Nanobody mutations at the interface with a GatB/YqeY domain protein

The starting design was a 125-residue nanobody (VHH), modelled against a mostly helical surface of a bacterial GatB/YqeY domain-containing protein. Nothing was measured: all structures and outcomes here came from computational prediction.

Target sequence: MARGSQIEADLKAALKRRDDLTVSCLRMARAALAGKAKDLRRPLEEQEEIQVLKGLAKQRKEAAEQFQAGGRPELAQRELSELAIIEGYLPAQMGQAELESVLDQVFAELRPQGPKDMGNVMKAVMARLAGAADGKLVNQLVRQRMQAS

Starting design: EVQLVESGGGVVQPGGSLRLSCAASGFTYDYPLMYWYRQAAGIERELIASIVGNDFTLYVDSVKGRFTISRDNSENTMYLQMNSLRAEDTGLYYCAKRYFGVPYGGYSVRDLEYWGQGTLVTVSS

Modelled complex:
Amino acid sequence: MARGSQIEADLKAALKRRDDLTVSCLRMARAALAGKAKDLRRPLEEQEEIQVLKGLAKQRKEAAEQFQAGGRPELAQRELSELAIIEGYLPAQMGQAELESVLDQVFAELRPQGPKDMGNVMKAVMARLAGAADGKLVNQLVRQRMQAS
Amino acid sequence: EVQLVESGGGVVQPGGSLRLSCAASGFTYDYPLMYWYRQAAGIERELIASIVGNDFTLYVDSVKGRFTISRDNSENTMYLQMNSLRAEDTGLYYCAKRYFGVPYGGYSVRDLEYWGQGTLVTVSS
């Protein structure tokens, strides 16, 4: 089911219950998805929906940091609330312990011998994660394990 | 029913460290937004740290750089690692959860807060 369709359904439900925060957040998400589809002149693929929503999440994180630094914690909390809503439409993100378990499996399977194997290891790890982890964190942890082997 | 249970408090000397835990039960899997608060004697509760998802965190200035919030969704547990403790960190520490948003499946979105009973941290020589 496309994320855009789920957002539409959730927006209708939020309107019926008069949840102003969720309505505002989901209207923003709908507009961003529609704008991207209009630019491409076709419906979005799943990965394109994810990238649009990740962009919105990044904007909320940056605003929350700015409001916190500027002594506006009430506005920072509003941004965190919107971030939490948007994160619900993104693939679940693994914690570091879960990520370490995936890395253990890949290293046991591929048995990399050195830095030349980095690309193969990253490819295998990212395939198993299916977008559930930050590529920078994954790269960092893979490098650490390559050095320790 | 939602329950939050804090643990890990105790007595420590200035400069020391403690790790607090917040175990959650009665929830679905998803803890999108969680907090640590503290309360010194005679003062209102102070929000000190927030986490969204597994990795986006905010801290108040008085703890930034010394405290680290994290979570382990496989154990439904949030942590607060407290380093370089100071006398002014003494107080009762609470975790809290707020429900926001309805990601998939049409959950009702409500701003509901749940609190634990607190765990006492005493920093004294």

Numbering runs sequentially along each chain, without an antibody scheme. The nanobody's Leu33 in CDR1 and Val52, Phe56 and Leu58 in CDR2 gathered around target Leu80, with the last two also reaching target Ala64 and Glu65. The backbone of binder Tyr59 hydrogen bonded to target Gln68. From CDR3, Phe100 rested on target Ser81 and Ala84, and Val109 on target Arg17. Each design below was built on the baseline, meaning the best design up to that point, and compared with it.

1. Y59P, in CDR2, raised predicted affinity and became the baseline. The backbone hydrogen bond to target Gln68 survived the loss of the aromatic ring, and neighbouring binder Leu58 gained contact with the same glutamine. Proline restricts the backbone, so it may have held this stretch in a shape that suited the target helix.

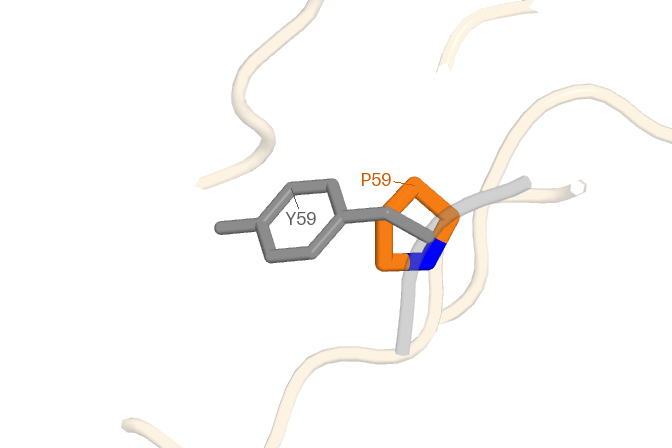
The Y59P site, with the old side chain gray and the new one orange; target residues, blue in the close-ups, are too distant to appear here. Each close-up shows one of several predicted models, with close polar atoms joined by dashes; the text follows the consensus of the predictions, so the two can differ.

2. F100Y, in CDR3, weakened predicted binding, so Phe100 stayed. Either ring lay against target Ala84 and Ile85, and the contacts alone did not explain the difference. Possibly the added hydroxyl gave up water near these nonpolar residues without finding a partner.

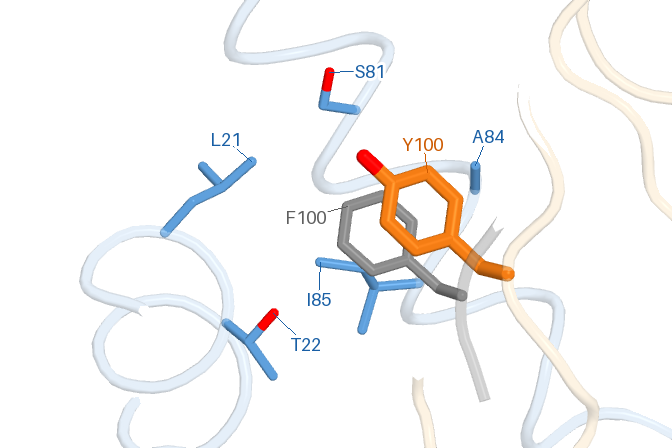
F100Y beside target Leu21, Thr22, Ser81, Ala84 and Ile85.

3. G53S, in CDR2, made a poorer predicted binder and was dropped. Glycine had just grazed target Glu87, whereas serine kept no consistent contact. The loop may have needed glycine's small size or backbone freedom to approach the target.

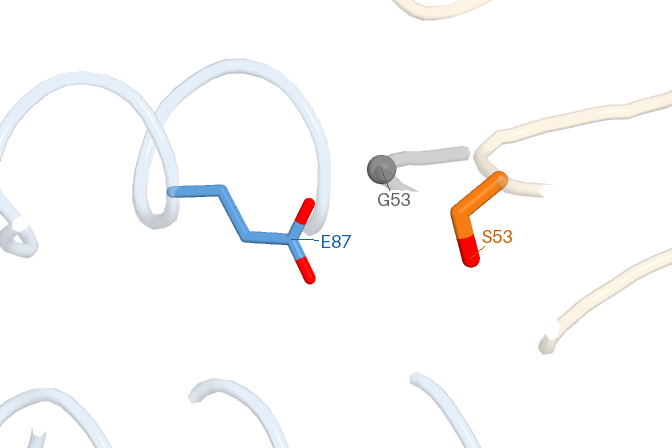
G53S beside target Glu87.

4. With F56W, in CDR2, predicted affinity fell sharply, and the baseline stood. Phe56 had bridged target Lys61 and Glu65 on one side and Leu80 and Leu83 on the other, where a phenyl ring can meet both leucines and the carbon stems of the charged residues. The tryptophan design could not be placed reliably on the target, suggesting that the larger ring did not fit.

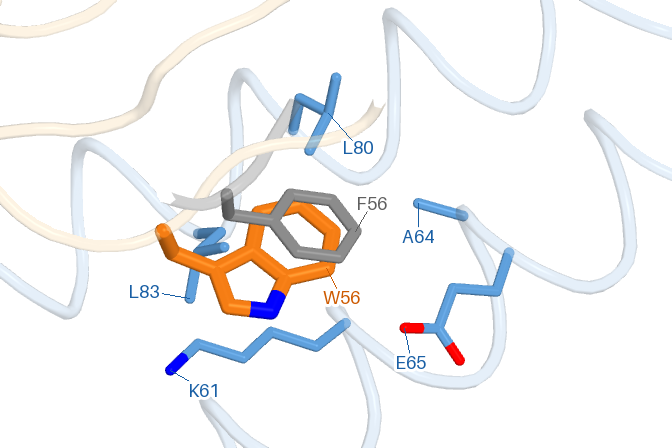
F56W among target Lys61, Ala64, Glu65, Leu80 and Leu83.

5. G101P, in CDR3, strengthened predicted binding and joined Y59P in the baseline. Neither residue had a lasting contact with the target, so any benefit was probably indirect. Replacing flexible glycine with proline may have steadied the loop next to binder Phe100.

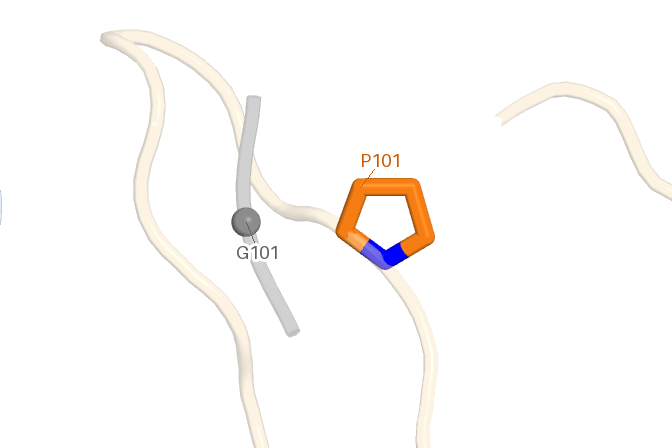
The G101P site, with no target residue near enough to draw.

6. R98D, at the base of CDR3, lowered predicted affinity and was not kept. Arginine had hydrogen bonded to target Ser81, which the much shorter aspartate only skimmed. The nanobody shifted, bringing its Tyr31 onto target Gly88 and its Asn54 against target Gln93, with a hydrogen bond to that residue's backbone. These gains apparently did not make up for losing arginine's reach or charge.

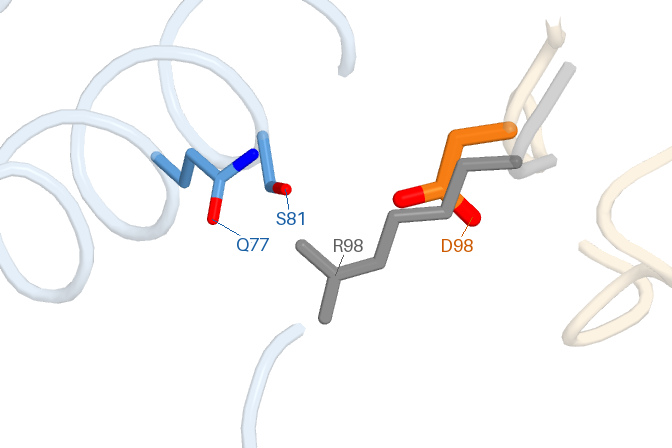
R98D near target Gln77 and Ser81.

7. L58V, in CDR2, gave a far poorer predicted binder, and leucine was retained. Leu58 had nestled against target Ala64, Glu65, Gln68 and Leu80, but with valine no dependable binding arrangement emerged. Valine is also hydrophobic, yet it is shorter and branches nearer the backbone, so it probably could not span the same surface.

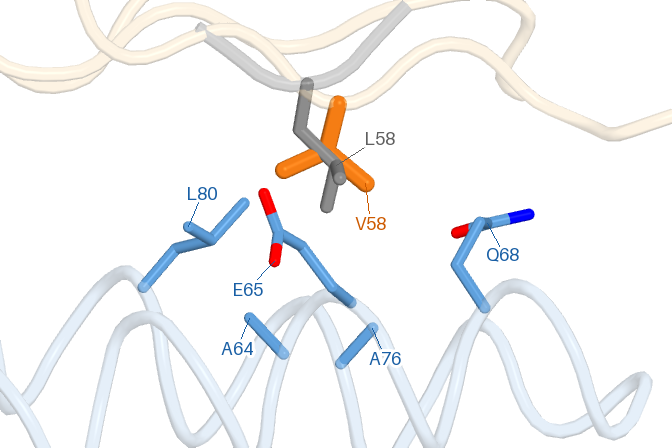
L58V among target Ala64, Glu65, Gln68, Ala76 and Leu80.

8. V52A in CDR2, together with S108D and V109P in CDR3, weakened predicted binding, and none was kept. Val52 had sat against target Leu80, Leu83 and Ala84, while alanine only brushed Leu83 and Glu87. Binder positions 108 and 109 lost their faint contacts with target Arg17 and Asp19, respectively. The nanobody also moved, and its Phe56 came away from target Leu83. Giving up packing with nothing in return may have been the cost, although no single mutation could be blamed.

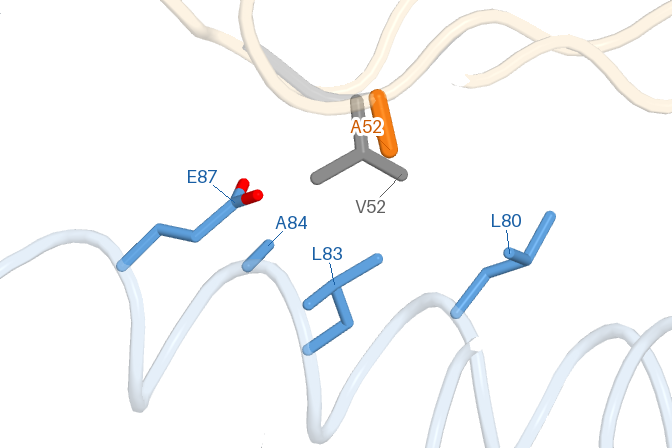
V52A near target Leu80, Leu83, Ala84 and Glu87.

9. S50K, F56W and L58T, all in CDR2, brought a steep fall in predicted affinity and were discarded. In the baseline, Ser50 hydrogen bonded to target Gln77, while Phe56 and Leu58 covered the surface around target Glu65 and Leu80. The new complex was too uncertain for its contacts to be read. F56W had been very damaging alone and might have sufficed here, leaving the effects of the other two unresolved.

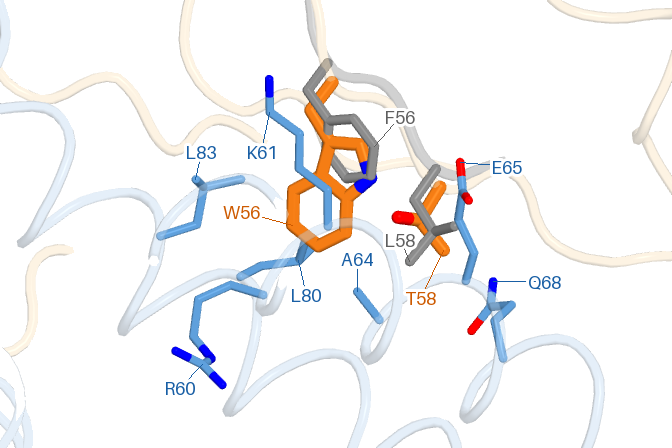
F56W and L58T overlaid on the earlier design's pose, near target Lys61, Ala64, Glu65, Gln68, Leu80 and Leu83.

10. With L58Y in CDR2 and V102Q and V109Y in CDR3, predicted binding was much weaker, so the baseline stayed. The nanobody had no reliable placement. Its Val102 had only grazed target Asp10 and Arg17, and its Val109 target Asp19, whereas Leu58 had been well seated between target Gln68 and Leu80. A bulky tyrosine there was the likeliest cause, though this design did not isolate it.

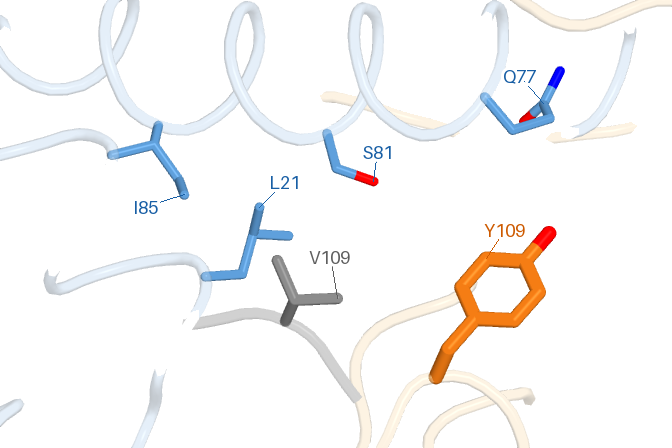
V109Y overlaid on the earlier design's pose, near target Leu21, Gln77, Ser81 and Ile85.

11. Y35F in CDR1, F56P in CDR2 and S108T in CDR3 produced a much poorer predicted binder and were set aside. Y35F removed the hydroxyl of a tyrosine that had hydrogen bonded to target Gln77, and F56P removed the ring lying on target Lys61, Glu65, Leu80 and Leu83. Binder Ser108 had scarcely reached target Arg17. No convincing complex was modelled, and either of the first two losses could plausibly have contributed.

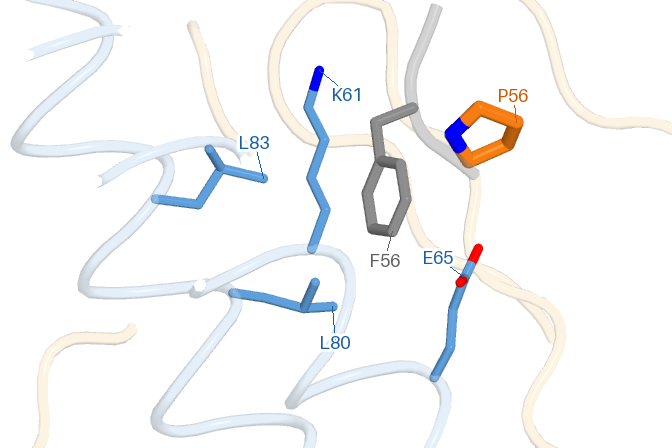
F56P overlaid on the earlier design's pose, with target Lys61, Glu65, Leu80 and Leu83.

12. N54G in CDR2, with P103G and S108D in CDR3, left predicted affinity about unchanged and was not adopted. Binder positions 54 and 108 lost marginal contacts with target Gln93 and Arg17. Gly103 formed a backbone hydrogen bond to target Asp10, which proline had only brushed. Binder Val102 settled on target Tyr89, but binder Tyr35 lost its bond to target Gln77. The gains and losses may simply have cancelled.

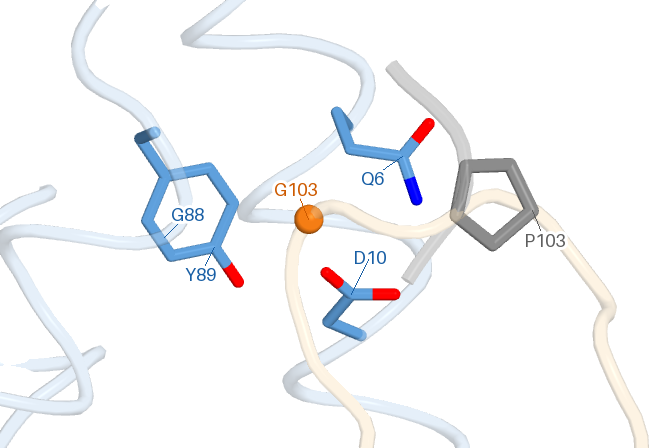
P103G, with the old binder overlaid on the new pose, near target Gln6, Asp10, Gly88 and Tyr89.

13. L58F, in CDR2, made predicted binding far weaker and was rejected. Leucine's fit against target Ala64, Glu65, Gln68 and Leu80 gave way to a complex with no trustworthy geometry. Since both smaller valine and larger phenylalanine had fared badly as single mutations, this site seemed to depend on shape as well as hydrophobicity.

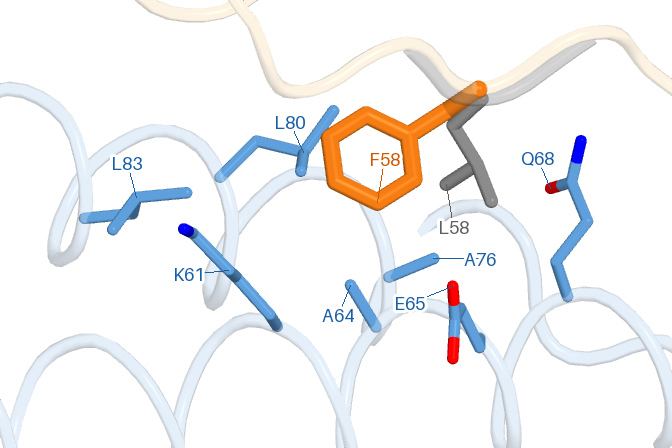
L58F overlaid on the earlier design's pose, with target residues including Ala64, Glu65, Gln68 and Leu80.

14. After L33V, in CDR1, predicted affinity fell, and Leu33 was kept. Leucine had pressed against target Leu80 and Ser81, while valine made only glancing contact with Leu80 and Ala84. The shorter side chain probably left this largely nonpolar helix face less well covered.

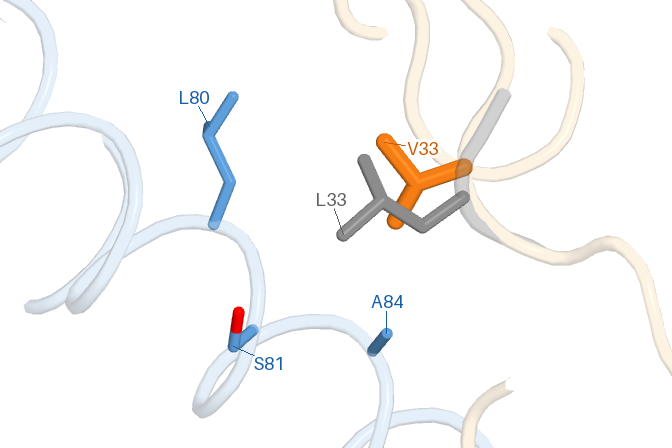
L33V beside target Leu80, Ser81 and Ala84.

15. V52S and N54H in CDR2, with Y107W in CDR3, gave a better predicted binder, and all three were kept. Ser52 exchanged valine's packing on target Leu80, Leu83 and Ala84 for a hydrogen bond to target Glu87. Where Asn54 had hardly reached target Gln93, histidine hydrogen bonded to it, lay against target Glu87, Leu90 and Gln93, and made a backbone hydrogen bond to Glu87. Binder Gly53 also gained a backbone bond to that glutamate, and binder Leu33 gained contact with target Ala84. Position 107 stayed peripheral, still brushing target Arg17 but no longer Thr22. The polar network seemed the likeliest benefit, and could explain why losing Val52 was tolerated here but perhaps not with alanine, which lacks a hydroxyl. None of these mutations was tried alone, however.

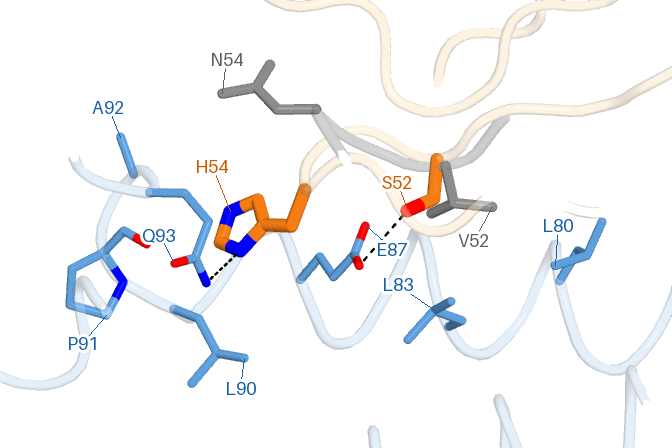
N54H and V52S with target residues including Leu83, Glu87, Leu90 and Gln93.

Design 15 was the best overall, carrying V52S, N54H, Y59P, G101P and Y107W. It was a far better predicted binder than the starting design, and its interface was modelled with confidence.

Final design: EVQLVESGGGVVQPGGSLRLSCAASGFTYDYPLMYWYRQAAGIERELIASISGHDFTLPVDSVKGRFTISRDNSENTMYLQMNSLRAEDTGLYYCAKRYFPVPYGGWSVRDLEYWGQGTLVTVSS

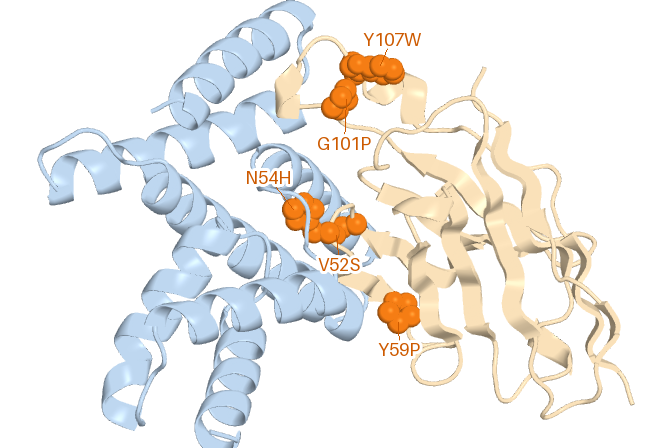
The whole final complex, with the target pale blue, the binder pale orange and side chains that differ from the start as orange spheres.

For this target, the predictions favored closely fitted hydrophobic side chains around target Leu80: leucine at binder positions 33 and 58 and phenylalanine at 56. Nearby, binder position 100 did better with phenylalanine than tyrosine against target Ile85. Polar contacts bordered this core, with binder Tyr35 and Ser50 bonding to target Gln77 and the long Arg98 reaching target Ser81. The favored CDR2 loop combined Ser52, Gly53 and His54 to engage target Glu87 and the loop beyond it. Prolines at binder positions 59 and 101 each helped, probably by shaping the backbone.

The predictions argued most strongly against resizing binder Leu58 or enlarging Phe56. They also disfavored shortening Leu33, giving Gly53 a serine side chain and replacing Arg98 with aspartate. Overall, they favored preserving the hydrophobic core while stiffening the nearby backbone and adding hydrogen bonds at its edge.